# Shaping a nanobody against isochorismate-pyruvate lyase

The target is isochorismate-pyruvate lyase from Ruminiclostridium: MKEELEAVRAEIDNIDNIIVDSLVKRINCVLKVVKYKTSEEDVIGCDRVKIVLDKVRNKAIEAGGHEEMIVEIYKQIIDVLTDMQLEILRSRNE

The starting nanobody, numbered sequentially along its chain: QVQLVESGGGLVQAEGSLRLSCLVSGDLFSDNWLGWYRQAPGKQREFVARISSTGRTAYADSVRGRFTISKDNSKKTLYLQMGSLQPEDTAVYYCRLFYGDGYWGQGTQVTVSS

Predicted complex (target, then binder):
Amino acid sequence: MKEELEAVRAEIDNIDNIIVDSLVKRINCVLKVVKYKTSEEDVIGCDRVKIVLDKVRNKAIEAGGHEEMIVEIYKQIIDVLTDMQLEILRSRNE
Amino acid sequence: QVQLVESGGGLVQAEGSLRLSCLVSGDLFSDNWLGWYRQAPGKQREFVARISSTGRTAYADSVRGRFTISKDNSKKTLYLQMGSLQPEDTAVYYCRLFYGDGYWGQGTQVTVSS
Repeated sequence: MKEELEAVRAEIDNIDNIIVDSLVKRINCVLKVVKYKTSEEDVIGCDRVKIVLDKVRNKAIEAGGHEEMIVEIYKQIIDVLTDMQLEILRSRNE
Repeated sequence: QVQLVESGGGLVQAEGSLRLSCLVSGDLFSDNWLGWYRQAPGKQREFVARISSTGRTAYADSVRGRFTISKDNSKKTLYLQMGSLQPEDTAVYYCRLFYGDGYWGQGTQVTVSS
């Protein structure tokens, strides 16, 4: 029966609403944070990135697992948002 | 102990091409952001290109479409392929590794004659 597949897909769609809403909120917070950054080293923030990745690994463990997949996804989120911040910094200094 | 060694600079005629290389010694190459910067005489050092830890690339507007950044993790080498070179591209080119406060190479001279 294909009805069970469509029910799972509908559940995924509902979850995606939460994910997208949360990502938009995260992006808006990063836009606020970038105002306090003055150098490329501040923006890339190697030590802060390690802290964030350790935190999300632990959050995934507490939520039921998949922590290494969550870390891989978060690396992409951080790189995309770091790239956004670097462009903002450059336009501000030009 | 991390060392960055640039090579591949030289004198080239306008519209010519060069490929710069940066060999990164040590274990910091694969997981860190890398970039190329340049400094012309009497000017501030400026951004040219970068490659993120996940392989995303970005370029300064003045070089976009003409330069390509890439890397080879197995050789621990960062590249800058420079095409359609113009006299205003004349500068010392620096490789950068983003770890802590950052590491810089000593630079390689690129001179573009008209």

All structures and binding effects here are model predictions, and experiments might show something different.

## CDR3 and CDR2 against acidic patches

What happens with lysine in place of the binder's Arg96, which forms salt bridges with target Glu40 and Glu41, and asparagine in place of Gly100, which grazes Glu41? Predicted affinity is higher, and this becomes the baseline. Lys96 keeps the bridges, while Asn100 brushes target Glu41, Cys46 and Asp47. Neither replacement can be credited separately.

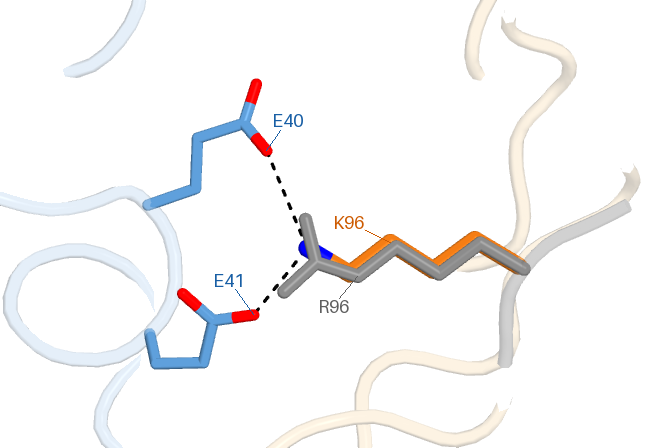
Lysine (orange) in place of Arg96 (gray), with target Glu40 and Glu41 in blue. Throughout, dashed lines are the polar contacts of just the one model drawn; the text follows the consensus of the predictions, so the two can differ.

What about methionine in place of Thr54, which lies against target Lys75, Gln76 and Asp79 and hydrogen-bonds to the last? It ranks better and is kept. Met54 rests on Lys75 and Asp79 without hydrogen bonding, and binder Arg56 gains a salt bridge to Asp79, which may more than compensate.

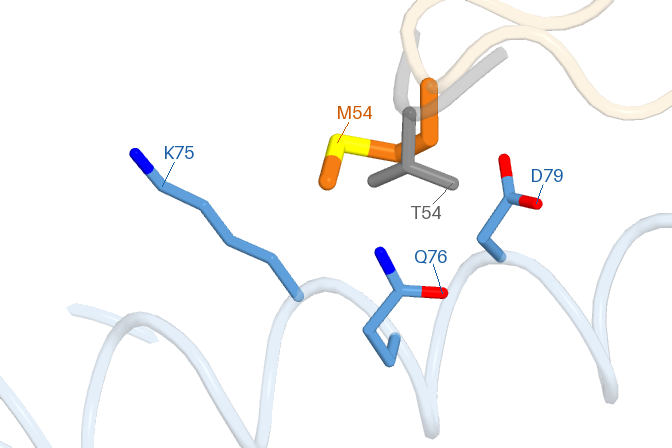
Methionine in place of Thr54, with target Lys75, Gln76 and Asp79.

How does the binder respond to arginine in place of Ser52, which hydrogen-bonds to target Asp79, plus tyrosine in place of Phe98, which leans on target Glu40 and Ile44? It ranks far worse, and both are dropped. No reliable bound arrangement emerges, so contacts cannot show which is responsible.

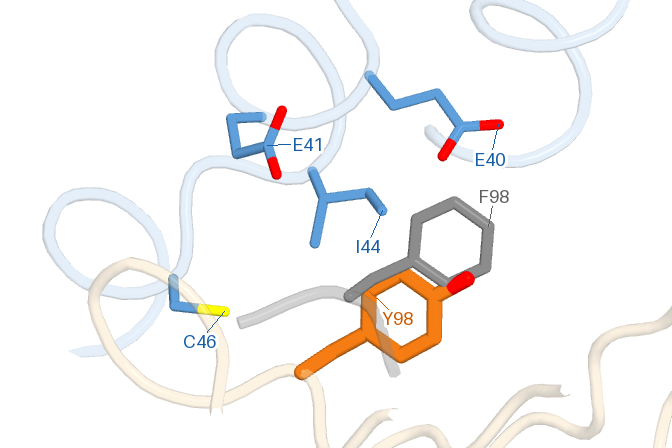
Tyrosine in place of Phe98, with target Glu40, Glu41, Ile44 and Cys46.

And serine in place of Phe98, the same ring against Glu40 and Ile44? Computed binding goes down, so phenylalanine stays. Ser98 only skims target Glu41, Ile44 and Cys46; a small polar group probably covers the hydrophobic isoleucine poorly.

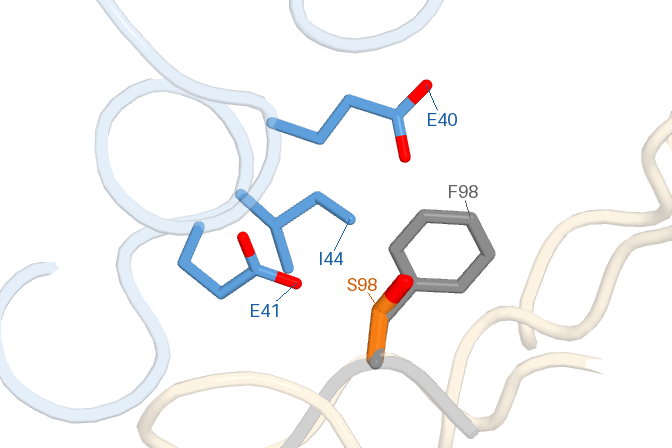
Serine in place of Phe98, with target Glu40, Glu41 and Ile44.

## Position 50 and the CDR3 loop

Binder Arg50 forms salt bridges with target Asp83 and Glu87, bonds to the Asp83 backbone and touches Leu86, close to the target's positive Arg90. What does histidine do in its place? It comes out ahead in the prediction and joins the baseline. His50 hydrogen-bonds to Asp83 and Arg90, plausibly easing charge repulsion in this setting.

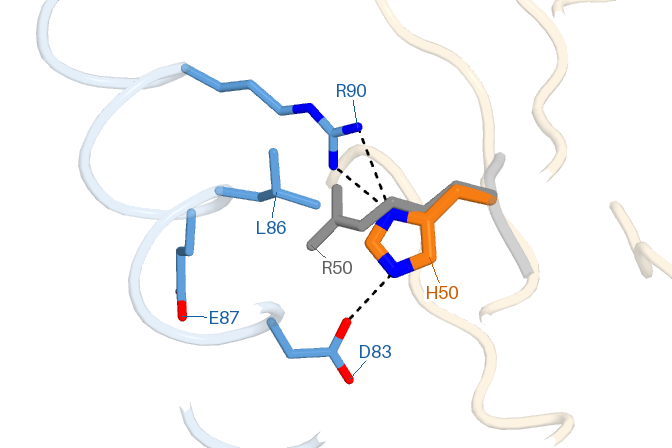
Histidine in place of Arg50, with target Asp83, Leu86, Glu87 and Arg90.

What follows from leucine in place of Lys96, the partner of target Glu40 and Glu41? Predicted affinity is far lower, and lysine stays. Leu96 finds no lasting contact, presumably because a hydrocarbon offers these carboxylates no opposite charge.

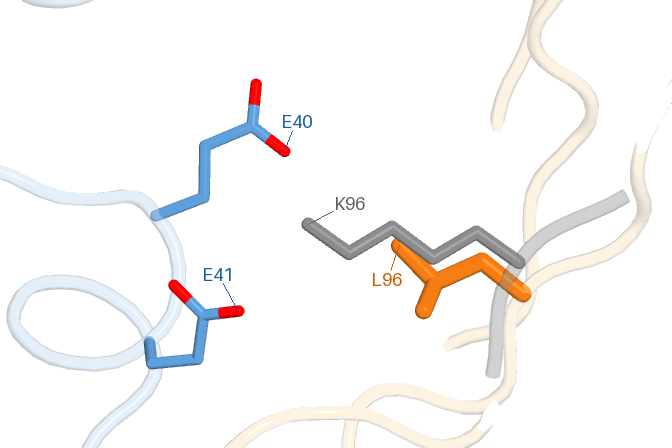
Leucine in place of Lys96, with target Glu40 and Glu41.

What of valine in place of Phe98, against target Glu40 and Ile44, with histidine in place of Tyr99, which has no regular partner? The ranking hardly moves, and the baseline stands. Val98 meets target Glu41 and Ile44, likely preserving the hydrophobic contact, while His99 just reaches target Cys46.

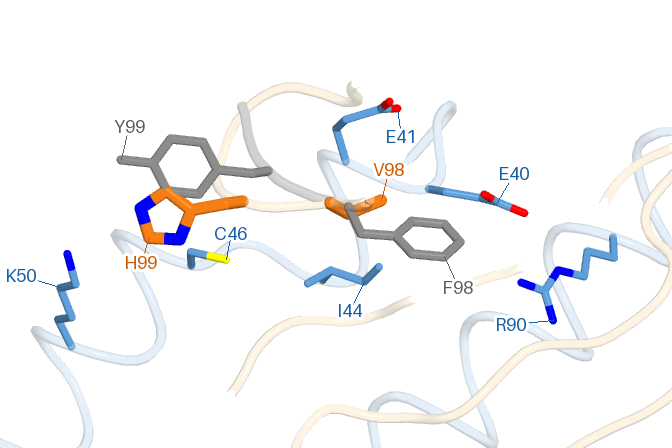
Valine and histidine in place of Phe98 and Tyr99, with target residues including Glu41, Ile44 and Cys46.

How about serine in place of Asn32, which grazes target Cys46, and arginine in place of His50, bonded to target Asp83 and Arg90? The pair ranks lower and is set aside. Ser32 makes no stable contact. Arg50 regains its salt bridges but again sits near Arg90, a possible cost.

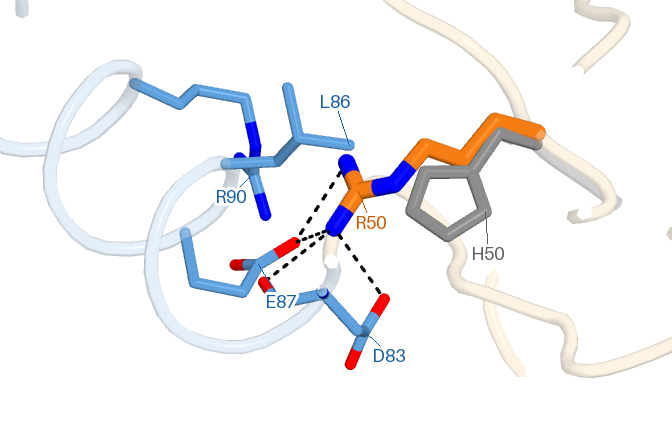
Arginine in place of His50, with target Asp83, Leu86, Glu87 and Arg90.

Binder Lys96 pairs with target Glu40 and Glu41, while Asn100 and Asp101 only brush Glu41. What comes of serine in place of Lys96, alanine in place of Asn100 and glutamate in place of Asp101? Computed binding goes down sharply, and none is kept. Ser96 loses the salt bridges, and the other new residues touch the target only lightly. The missing charge is the likeliest cause, as with leucine, though this round does not isolate it.

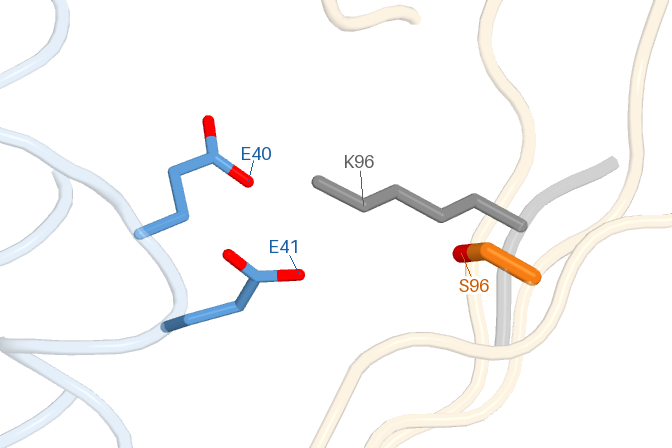
Serine in place of Lys96, with target Glu40 and Glu41.

How does asparagine fare in place of His50, the link to target Asp83 and Arg90? It comes out behind in the prediction, so histidine stays. Asn50 bonds only to Arg90, suggesting that the Asp83 contact matters.

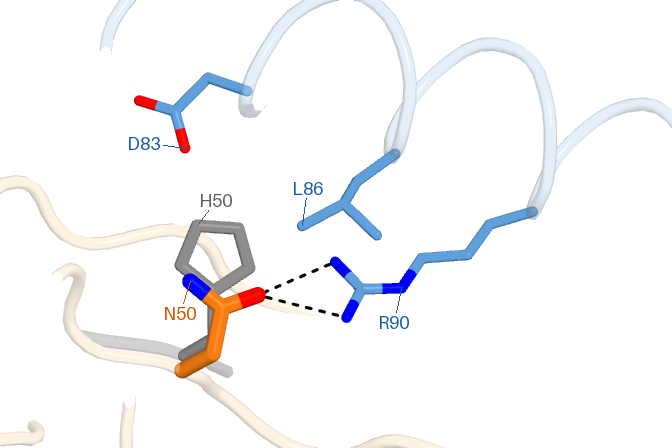
Asparagine in place of His50, with target Asp83, Leu86 and Arg90.

What does valine alone do in place of Phe98, on target Glu40 and Ile44? Predicted affinity is about the same, and the baseline holds. Val98 lies against Glu41 and Ile44. The backbone of binder Gly102 gains a hydrogen bond to Glu41 while binder Trp33 loses touch with target Asp79, changes that may cancel.

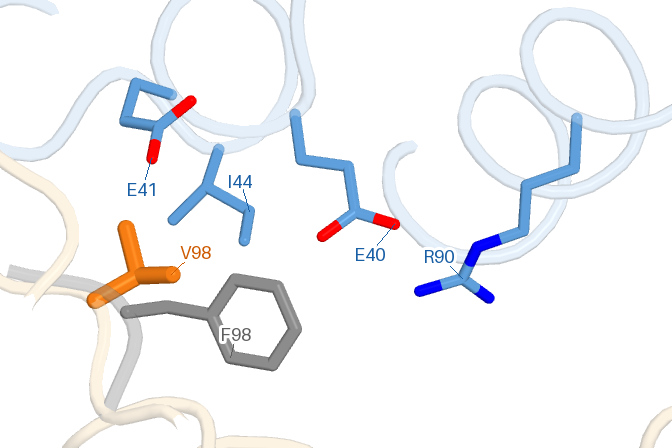
Valine in place of Phe98, with target Glu40, Glu41, Ile44 and Arg90.

## CDR1 and the neighboring loops

Binder Trp33 spans target Ile44, Asp79, Thr82, Asp83 and Leu86; binder Arg56 pairs with those aspartates, and Asp101 grazes target Glu41. What happens with lysine in place of Trp33, tryptophan in place of Arg56 and histidine in place of Asp101? The design ranks far lower and is discarded. It cannot be placed on the target with confidence. Losing the broad ring or the salt bridges could be to blame, but the effects cannot be separated.

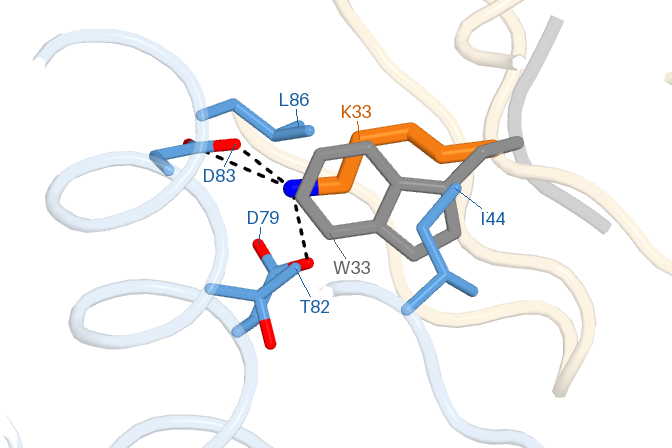
Lysine in place of Trp33, with target Ile44, Asp79, Thr82, Asp83 and Leu86.

And serine alone in place of Asn32, at the fringe of target Cys46? Computed binding is essentially unchanged, as is the baseline. Ser32 has no steady partner, so that faint contact probably contributes little.

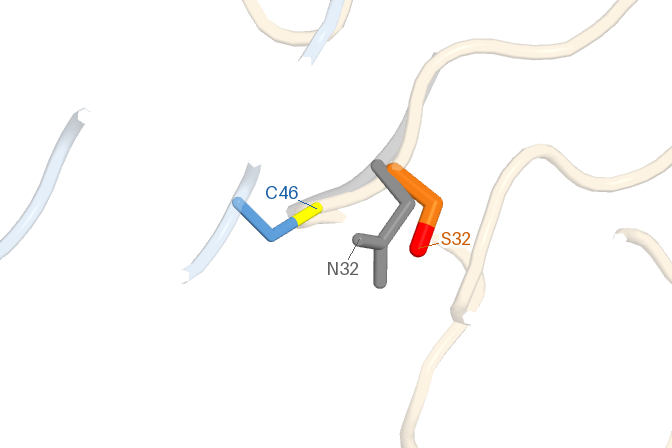
Serine in place of Asn32, with target Cys46.

What if serine in place of Asn32 (near target Cys46), arginine in place of His50 (bonded to target Asp83 and Arg90) and valine in place of Phe98 (on target Glu40 and Ile44) come together? Predicted affinity is far higher, and all three enter the baseline. Ser32 stays clear of the target, Arg50 bridges Asp83 and Glu87 despite nearby Arg90, and Val98 meets Glu41 and Ile44. The binder's unchanged Tyr99 now lies against target Cys46, pairs with it backbone to backbone, and hydrogen-bonds to target Asp47.

Only valine separates this design from the lower-ranking Ser32 and Arg50 pair, yet valine alone is neutral. The replacements appear to cooperate, perhaps by letting CDR3 settle closer.

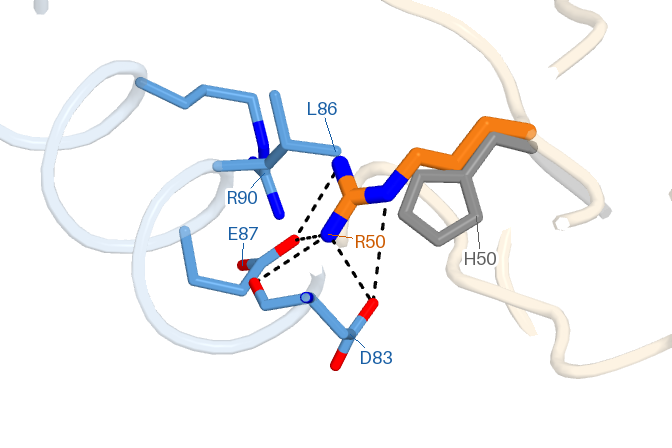
Arginine in place of His50, with target Asp83, Leu86, Glu87 and Arg90.

## The CDR2 face and position 99

Binder Ser52 bonds to target Asp79, Met54 covers target Lys75, Gln76 and Asp79, and Gly102 skims target Glu41. What about threonine in place of Ser52, glutamine in place of Met54 and serine in place of Gly102? The set ranks worse and is not kept. The new residues hydrogen-bond to Asp79, Gln76 and Glu41 respectively, but binder Lys96 loses its salt bridge to Glu41, which may outweigh those bonds.

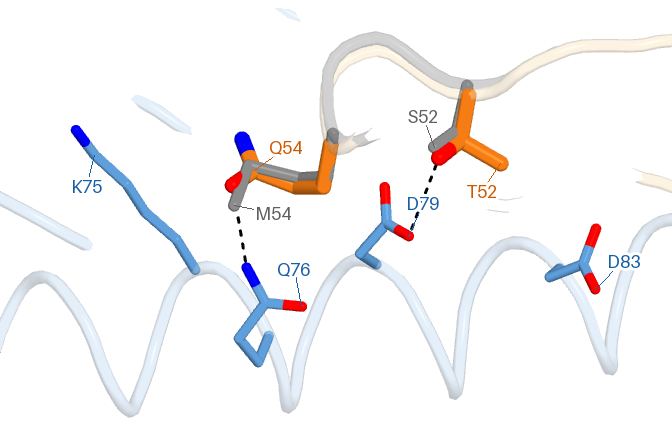
Glutamine and threonine in place of Met54 and Ser52, with target Lys75, Gln76, Asp79 and Asp83.

What results from serine in place of Trp33, on the target's Ile44 and Leu86 patch, tyrosine in place of Met54, beside target Lys75, and tyrosine in place of Ala58, which brushes target Asp83 and Glu87? They come out far behind in the prediction and are dropped. With no dependable structure, lost tryptophan packing or crowding by the tyrosines is only a guess.

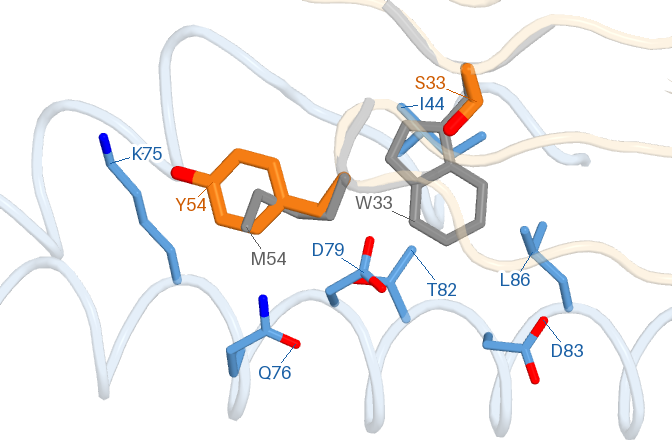
Serine and tyrosine in place of Trp33 and Met54, overlaid on the baseline's pose, with target residues including Ile44, Lys75, Asp79 and Leu86.

Binder Tyr99 by now rests on target Cys46 and Asp47 and hydrogen-bonds to target Asp47 and Lys50. How does phenylalanine fare in its place, alongside glutamine in place of Lys96, the partner of target Glu40 and Glu41? Computed binding goes down steeply, and the baseline stands. Gln96 has only a hydrogen bond to Glu40, and Phe99 retains only the Cys46 contacts. The lost charge and the lost hydroxyl may each contribute.

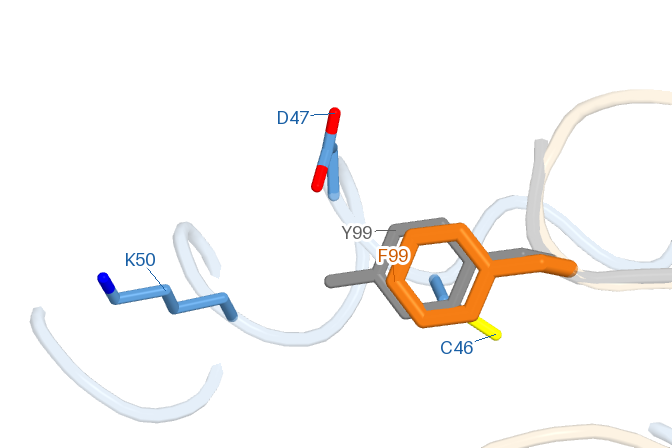
Phenylalanine in place of Tyr99, with target Cys46, Asp47 and Lys50.

And leucine in place of that same Tyr99, with asparagine in place of Arg50, the bridge to target Asp83 and Glu87? The pair ranks far worse and is set aside. Asn50 bonds only to target Arg90, while Leu99 merely rests on target Cys46. Losing polar contacts at either site could explain the drop.

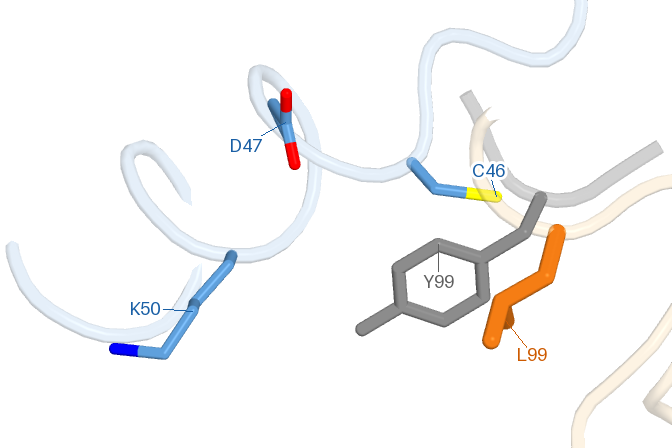
Leucine in place of Tyr99, with target Cys46, Asp47 and Lys50.

## The whole interface

The best design carries Ser32, Met54, Lys96, Val98 and Asn100, has its original Arg50 back, and ranks far higher than the start: QVQLVESGGGLVQAEGSLRLSCLVSGDLFSDSWLGWYRQAPGKQREFVARISSMGRTAYADSVRGRFTISKDNSKKTLYLQMGSLQPEDTAVYYCKLVYNDGYWGQGTQVTVSS

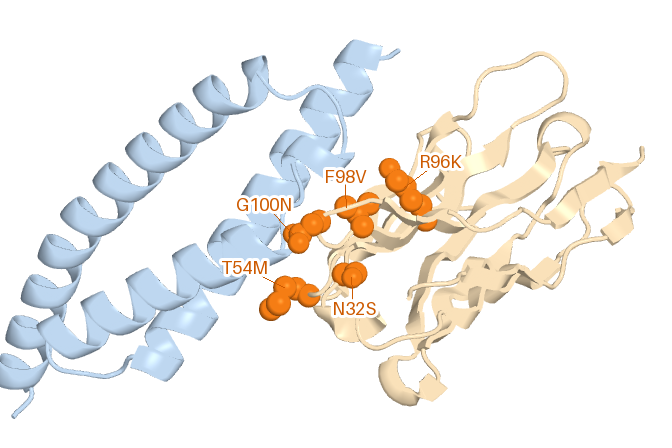
The final complex, with the target pale blue, the binder pale orange and side chains that differ from the start as orange spheres.

So what does this target want? The predictions favor positive binder side chains opposite its acids: Lys96 for Glu40 and Glu41, Arg56 for Asp79, and Arg50 for Asp83 and Glu87. Position 50 depends on context, with histidine preferred alongside Phe98 and arginine doing well alongside Ser32 and Val98.

They also favor nonpolar cover, with binder Trp33 over target Ile44 and Leu86, Val98 on Ile44, and Met54 along target Lys75. Hydrogen bonds complete the modelled interface, from binder Ser52 to Asp79, Tyr37 to Glu40, and Tyr99 and Asn100 to the target's Cys46 and Asp47.

The predictions argue against an uncharged residue at binder position 96, serine at 98 and asparagine at 50. Less certainly, since these changes only come in combinations, they discourage replacing Trp33, enlarging Ser52, or giving up Tyr99 once it engages the target.